Engineer: The target is a eukaryotic peptidylprolyl isomerase: MGVDIVNIKDGDGVNFPKVGDTVRIHYTGTLKSDGKQFDSSVTRNRPFETQIGVGNVIRGWDEGVPKLSLGQKAKLIISSDFGYGARGAGGGSIPPNADLVFEVELLAINGKGVA

The starting minibinder is: MSEEERRREIERRIREIERFFEPFLGHNRRVGRKFVRRLREARTAEEMERAFRRFQREDPLMSMRKMEELERMFERAVALM

The two are predicted to dock like this:
Amino acid sequence: MGVDIVNIKDGDGVNFPKVGDTVRIHYTGTLKSDGKQFDSSVTRNRPFETQIGVGNVIRGWDEGVPKLSLGQKAKLIISSDFGYGARGAGGGSIPPNADLVFEVELLAINGKGVA
Amino acid sequence: MSEEERRREIERRIREIERFFEPFLGHNRRVGRKFVRRLREARTAEEMERAFRRFQREDPLMSMRKMEELERMFERAVALM
């Protein structure tokens, strides 16, 4: 199914990440099946930075994050084939064939944050 | 292959892994640097395998394609230990 986006808080509606942009994001990832958290930048108290659209992160992020505008908070509901598939990840914390939910907040694009 | 040649080849393969992490930022770069450091400190294949398992637990966001690429590079390095 890919990635579905459920809006939580509107962004600016103008500034969207492009392929190759560096984004800064706070996220919390949970398993869709039972809501168990497998990772969070919030609990580390350090936003996550990555180039987007270039295959550095899971496909659900590469396709979902560019649909968010700067400052937007949303859930990314990611089917396993856009996540980690039959392999799983996290040394077992993400089991095979797990659908994932990421609550994400887009904090900056190429160092430009919310005003 | 002499012991000296083996050591040089292991370090070359670790440098390939180090270069693999250069495009990553923030958390993923930090986790990658720790992984590379542990590989350089390892004296046995078991120590390298332990470093890889630790890395896997710390980096759930890396894409499957990138993880597969890394696994191939890691297997090449550990094979010479």

Analyst: Every structure and outcome here is a model's prediction, not an experimental measurement.

Engineer: The first mutant changes binder asparagine 28 to phenylalanine and methionine 64 to proline. The originals rest on the target's Phe48 and Tyr84, respectively. Tell me what this does to affinity.

Analyst: Raises it, in the prediction, so this becomes the incumbent, the design we build on. Phe28 keeps the target's Phe48 and adds Val57, while Pro64 stays on Tyr84. Extra hydrophobic burial or a stiffer helix start could help, but the two aren't separated here.

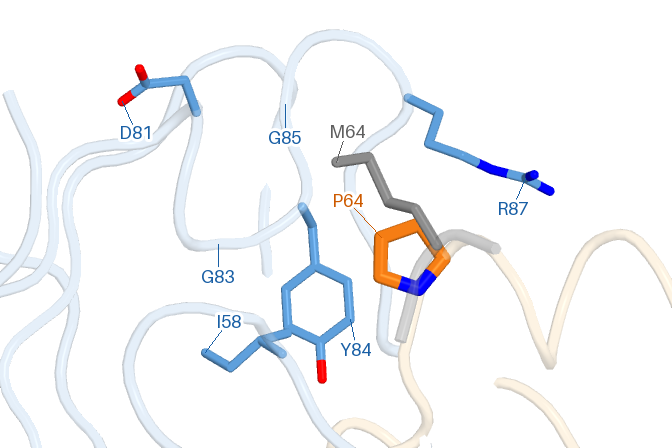
Methionine 64 to proline near target Tyr84 and Arg87, with the old side chain gray, the new one orange and target residues blue. The close-ups each come from a single predicted structure, whose polar contacts are dashed; only those that persist from model to model count as bonds in the text.

Engineer: Binder Pro60 lies against the target's Asp39, while Arg57 grazes target Gly90 and Gly91, and Glu68 grazes target Arg87. Is the interaction likely to be reinforced by arginine 57 to aspartate, proline 60 to tyrosine and glutamate 68 to alanine?

Analyst: No, likely left as is, and the incumbent stays. Tyr60 additionally reaches the target's Phe38, Gly90, Ser93 and Ile94. Either that adds little or the other substitutions offset it.

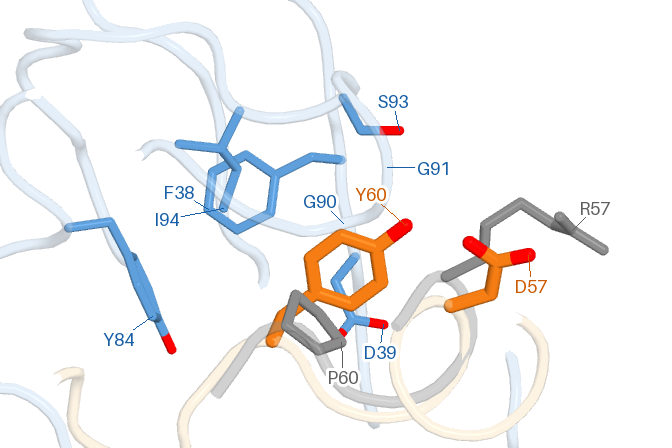
Proline 60 to tyrosine and arginine 57 to aspartate, near target Phe38, Asp39 and Gly90.

Engineer: What is the expected affinity change for proline 60 to threonine alone, beside the target's Asp39?

Analyst: A predicted increase, and we keep it. Thr60 hydrogen-bonds to the target's Asp39, meets Phe38 and Ile94, and retains the backbone bond to Tyr84. Binder Leu61 also gains a backbone bond to target Ile58. Threonine's hydroxyl and methyl probably suit this partly charged, partly greasy spot.

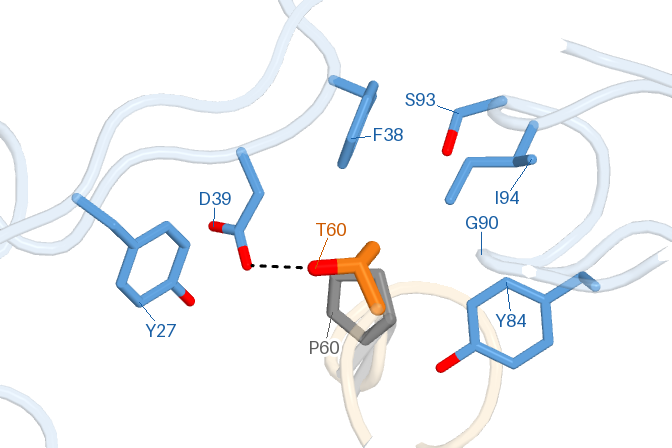
Proline 60 to threonine, near target Phe38, Asp39 and Ile94.

Engineer: Binder Glu71 forms a salt bridge with the target's Arg87. Quick sanity check on glutamate 71 to aspartate: gain, loss, or wash?

Analyst: A predicted wash, so Glu71 stays. The shorter acid still makes the bridge, suggesting that charge matters more than length.

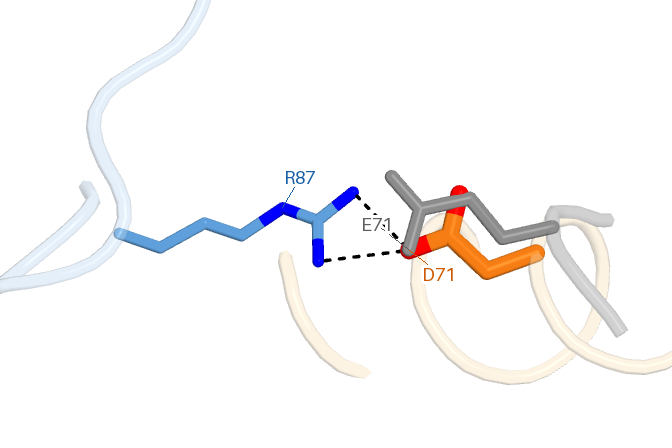
Glutamate 71 to aspartate, near target Arg87.

Engineer: Binder Leu25 sits on the target's Thr22 and Glu49. Tell me what leucine 25 to phenylalanine does to affinity.

Analyst: Leaves it about unchanged in the model, so we keep leucine. The ring only brushes target Glu49, which suggests this side chain's packing contributes little.

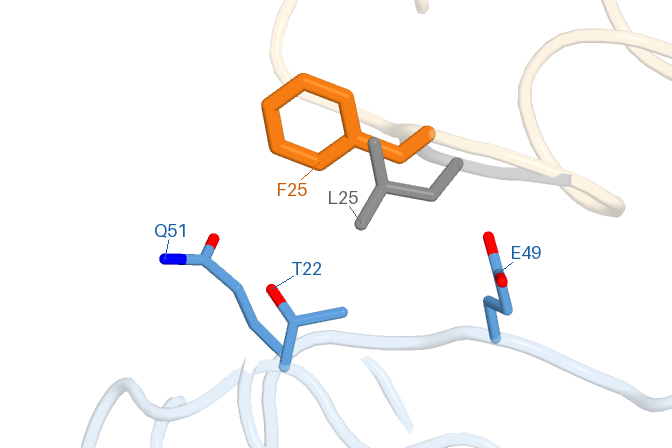
Leucine 25 to phenylalanine, near target Thr22, Glu49 and Gln51.

Engineer: Binder Phe28 covers the target's Phe48 and Val57. Is the interaction likely to be reinforced by phenylalanine 28 to alanine?

Analyst: No, likely undermined, and severely. Alanine hardly reaches target Phe48, and binder His27 and Thr60 lose contact with target Phe48 and Phe38, respectively. The ring appears to anchor this hydrophobic patch.

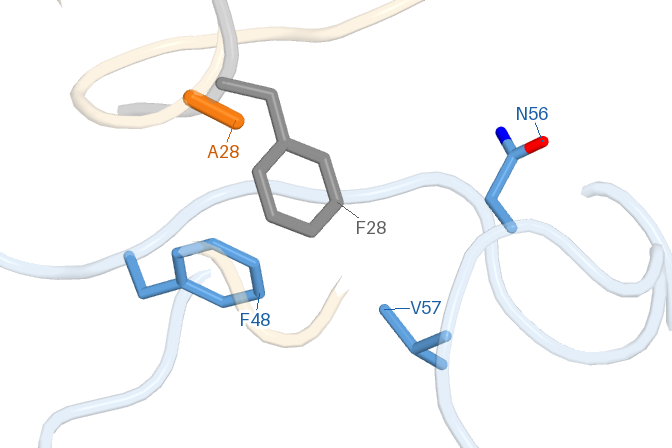
Phenylalanine 28 to alanine, near target Phe48 and Val57.

Engineer: What is the expected affinity change for phenylalanine 28 to histidine at that same patch, plus glutamate 58 to glutamine, where the binder makes no lasting contact?

Analyst: None to speak of is predicted, so neither is adopted. His28 holds the target's Phe48 but not Val57, and Gln58 remains unengaged. A flat ring against Phe48 may be the main requirement.

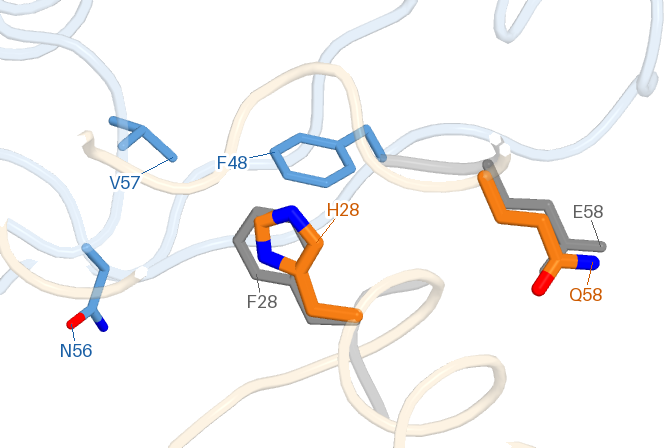
Phenylalanine 28 to histidine and glutamate 58 to glutamine, with target Phe48, Asn56 and Val57.

Engineer: Pro23, in the binder's first helix, has no stable contact with the target. Proline 23 to glycine: gain, loss, or wash?

Analyst: A computed gain, and it joins the incumbent. Gly23 makes no lasting contact either, but binder His27 gains a backbone hydrogen bond with target Glu49, and Leu25 shifts from target Glu49 to Gln51. Added flexibility may let the following loop settle better.

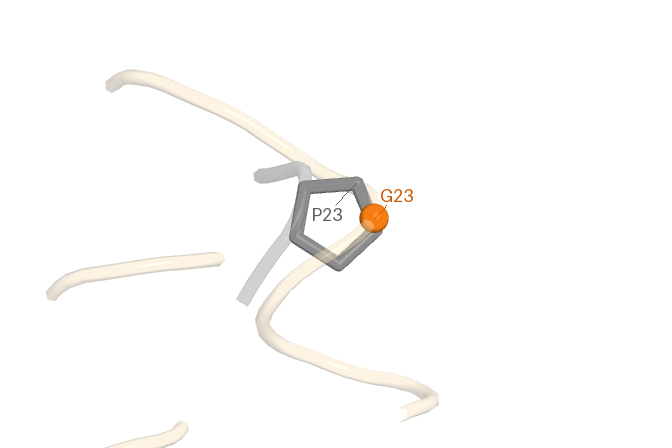
Proline 23 to glycine, with no target residue close enough to draw.

Engineer: Binder Pro64 leans on the target's Tyr84. Tell me what proline 64 to alanine does to affinity.

Analyst: Lowers it, by prediction. Alanine merely skims the target's Tyr84 and Arg87. Proline's ring probably offers both a surface for the tyrosine and a restrained start to the binder's fourth helix.

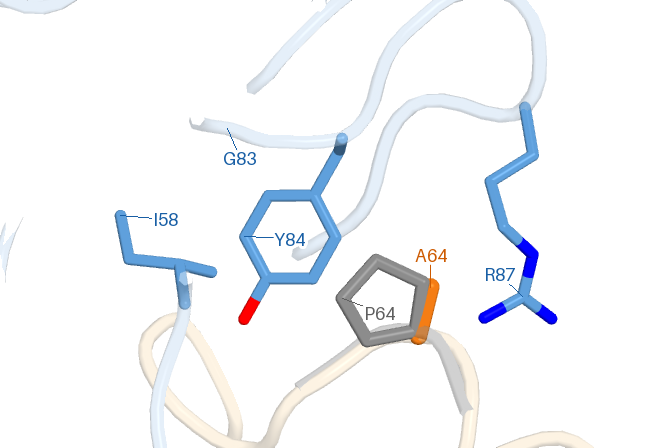
Proline 64 to alanine, near target Tyr84 and Arg87.

Engineer: Lys66, in that helix, grazes the target's Gly55 and Asn56. Is the interaction likely to be reinforced by lysine 66 to phenylalanine?

Analyst: No, likely undermined. Phe66 lies more closely against both, so the contacts don't explain the loss. A greasy ring may be a poor partner for this polar stretch of loop.

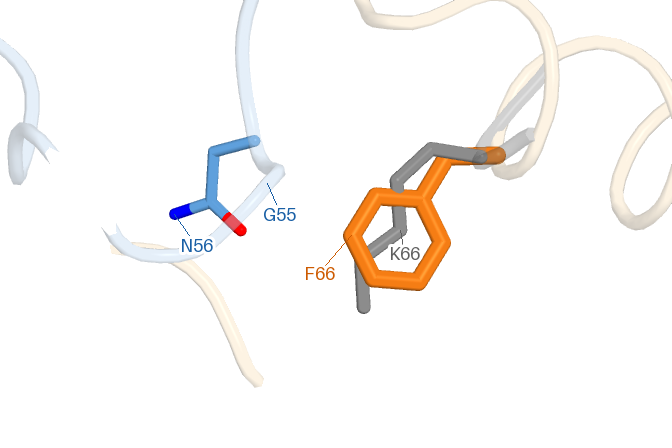
Lysine 66 to phenylalanine, near target Gly55 and Asn56.

Engineer: Binder Thr60 touches the target's Phe38 and Ile94 and hydrogen-bonds to Asp39. What is the expected affinity change for threonine 60 to arginine?

Analyst: A predicted decrease. Arg60 bonds to the backbone of target Phe38 and reaches Gly90, but gives up Ile94 and the Asp39 hydrogen bond, with no salt bridge in return. Binder Met62 also loses its backbone bond to target Tyr84. Arginine seems unable to reproduce threonine's compact fit.

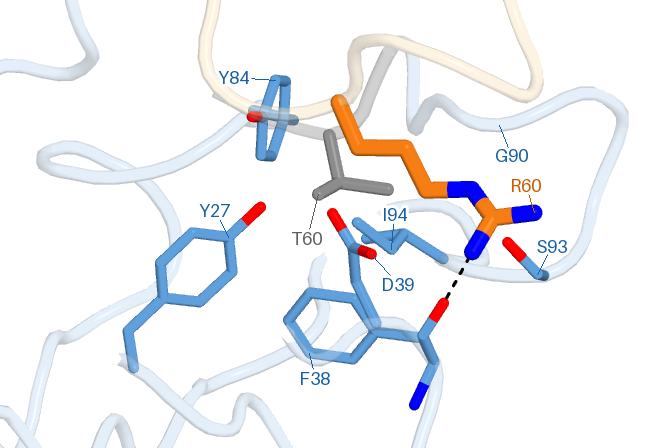
Threonine 60 to arginine, near target Phe38, Asp39 and Gly90.

Engineer: Binder Glu68 only brushes the target's Arg87. Quick check on glutamate 68 to tryptophan: gain, loss, or wash?

Analyst: Loss, as modelled. Tryptophan makes equally slight contact. Removing a negative charge near that arginine plausibly costs attraction without buying any packing.

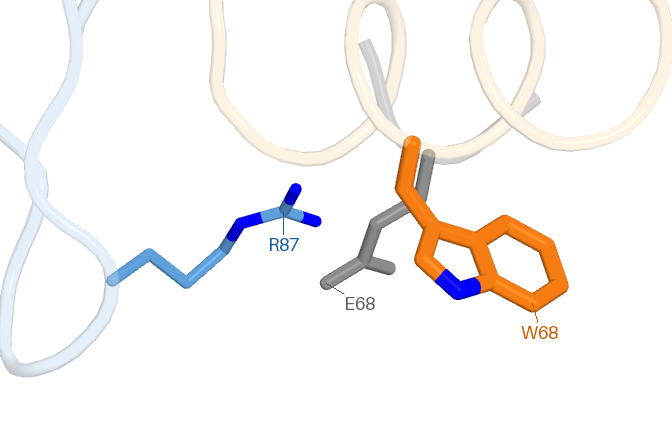
Glutamate 68 to tryptophan, near target Arg87.

Engineer: Binder Phe24 rests on target Asn56, and Leu61 fills a pocket formed by the target's Tyr27, Phe48, Ile58, Trp61 and Phe102. Tell me what phenylalanine 24 to tyrosine with leucine 61 to tryptophan does to affinity.

Analyst: Lowers it sharply, in the prediction. Tyr24 keeps its contact, but the new tryptophan lies outside the pocket, against target residues including Phe38, Asp39 and Ile94, and the backbone bond to target Ile58 disappears. It is probably too bulky, though Tyr24 may share the blame.

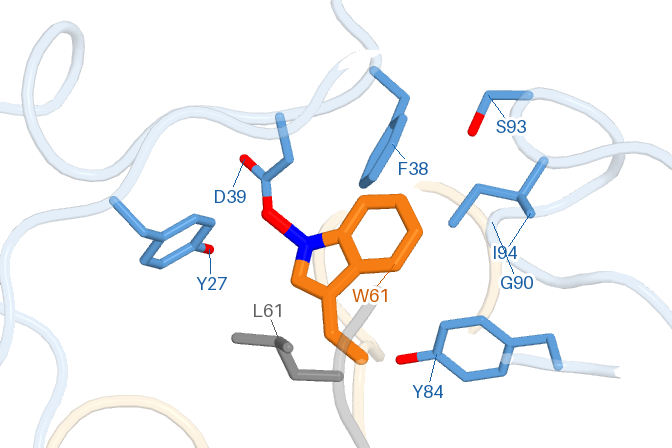
Leucine 61 to tryptophan, near target Phe38, Asp39, Tyr84 and Ile94.

Engineer: Back to binder Glu71, which pairs with target Arg87. Is the interaction likely to be reinforced by glutamate 71 to asparagine?

Analyst: No, likely undermined. The neutral amide makes no lasting contact. Since the similarly sized aspartate is tolerated, the missing charge is the likely cause.

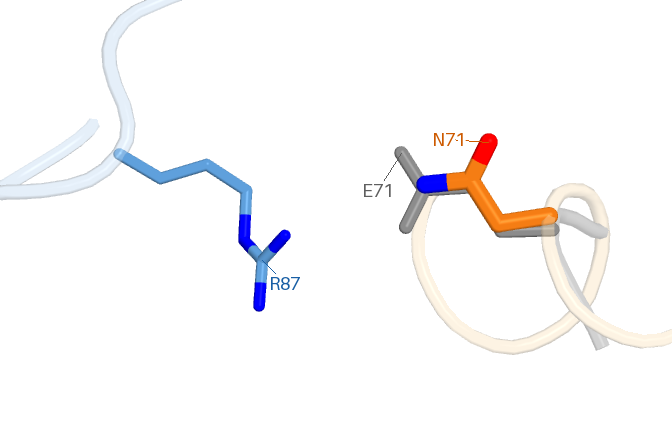
Glutamate 71 to asparagine, near target Arg87.

Engineer: Binder Leu61 occupies the aromatic pocket, Glu68 grazes target Arg87, and Arg76 has no steady partner on the target. What is the expected affinity change for leucine 61 to threonine, glutamate 68 to aspartate and arginine 76 to alanine?

Analyst: A predicted increase, and all three enter the incumbent. Thr61 keeps the target's Tyr27, Phe48 and Trp61 and the backbone bonds to Ile58 and Tyr84, though it stops packing against Ile58 and Phe102. Asp68 forms a salt bridge with target Arg87, while Ala76 stays unengaged. The bridge could explain the gain, but no substitution is tested alone.

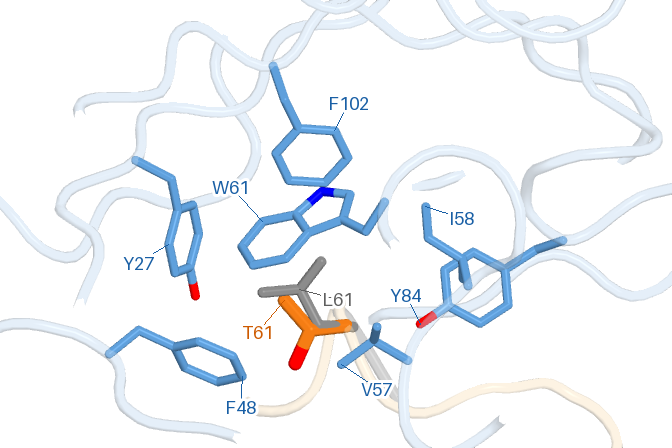
Leucine 61 to threonine, among target Tyr27, Phe48, Trp61 and Phe102.

Engineer: Binder Phe24 touches target Asn56, Leu25 touches target Gln51, and Arg30 lies against the target's like-charged Arg46. Phenylalanine 24 to tyrosine, leucine 25 to methionine and arginine 30 to tyrosine: gain, loss, or wash?

Analyst: A large predicted loss. Tyr24 and Tyr30 keep the same partners, and Met25 moves to the target's Thr22 and Glu49. The charge repulsion is gone and binder His27 gains a hydrogen bond to target Arg46, but the backbone bonds from His27 to target Glu49 and from Asp59 to target Gly90 vanish. That suggests a shifted pose, which can't be pinned on one substitution.

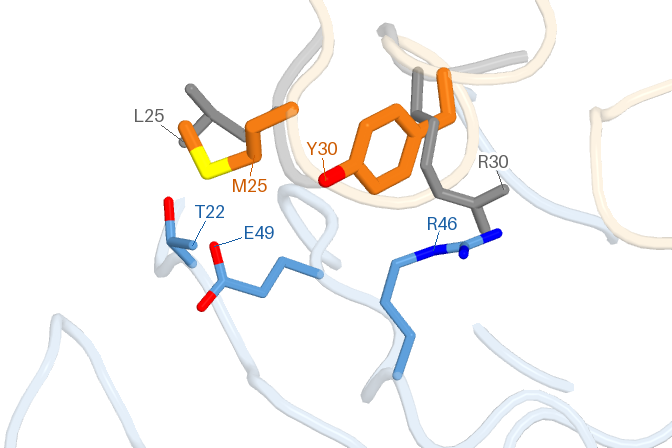
Leucine 25 to methionine and arginine 30 to tyrosine near target Thr22, Arg46 and Glu49, with the old binder laid onto the new pose.

Engineer: Binder Phe24 sits on target Asn56, Arg57 skims target Gly90 and Gly91, and Lys66 skims target Gly55 and Asn56. Tell me what phenylalanine 24 to asparagine, arginine 57 to leucine and lysine 66 to arginine do to affinity.

Analyst: They lower it greatly, as computed. Leu57 settles on target Gly91 and Arg66 on target Asn56, but Asn24 disengages, and binder Leu25, His27 and Phe28 each lose a contact. Phe24 may brace that segment, though the accompanying substitutions leave this uncertain.

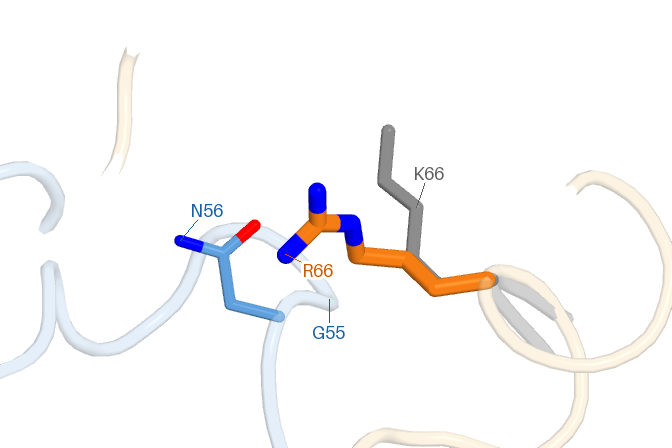
Lysine 66 to arginine, near target Gly55 and Asn56.

Engineer: Binder Phe28 now spans the target's Phe48, Asn56 and Val57. Is the interaction likely to be reinforced by phenylalanine 28 to glutamine?

Analyst: No, likely undermined. Gln28 keeps target Phe48 and bonds to the backbone of Asn56, but loses Val57, and the backbone bonds to target Glu49 and Gly90 go too. A flexible amide apparently replaces the ring less well than histidine does.

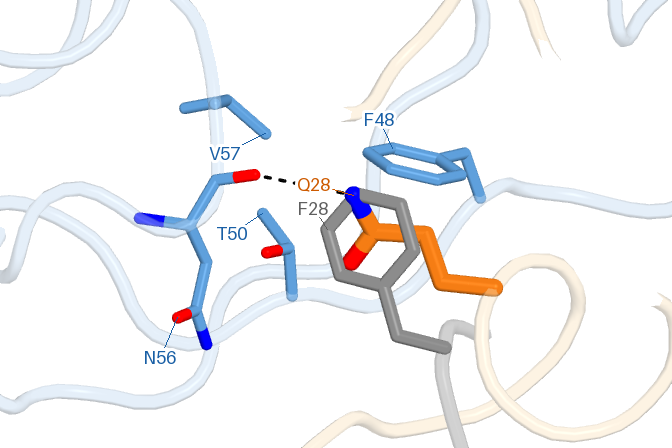
Phenylalanine 28 to glutamine, near target Phe48, Asn56 and Val57.

Engineer: Which design comes out best overall?

Analyst: The incumbent carrying Gly23, Phe28, Thr60, Thr61, Pro64, Asp68 and Ala76, predicted to bind far better than the start: MSEEERRREIERRIREIERFFEGFLGHFRRVGRKFVRRLREARTAEEMERAFRRFQREDTTMSPRKMDELERMFEAAVALM

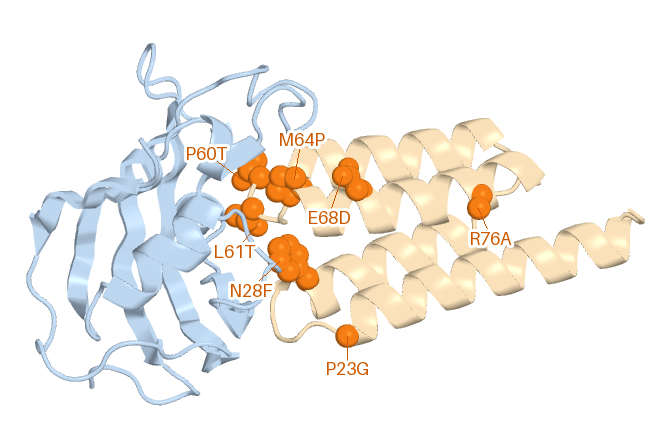
The final complex, with the target pale blue, the binder pale orange and side chains that differ from the start as orange spheres.

Engineer: So what does this target want from a binder?

Analyst: The predictions favor a loop seated in the aromatic pocket, with backbone hydrogen bonds to the target's Asn56, Ile58 and Tyr84. On the binder, that means threonine at 60 to engage target Asp39, a modest side chain such as threonine or leucine at 61, and proline at 64 against target Tyr84.

Around that loop, they favor an aromatic ring at binder position 28 on target Phe48, glycine at 23, and an acid at 71, probably also at 68, facing target Arg87. Phe24 looks worth keeping, since every mutant replacing it fares far worse, although none replaces it alone.

They disfavor losing the ring at 28 or the charge at 71, and adding bulk as arginine at 60, phenylalanine at 66, or tryptophan at 68 and probably 61. Touching more of the target does not by itself improve predicted binding.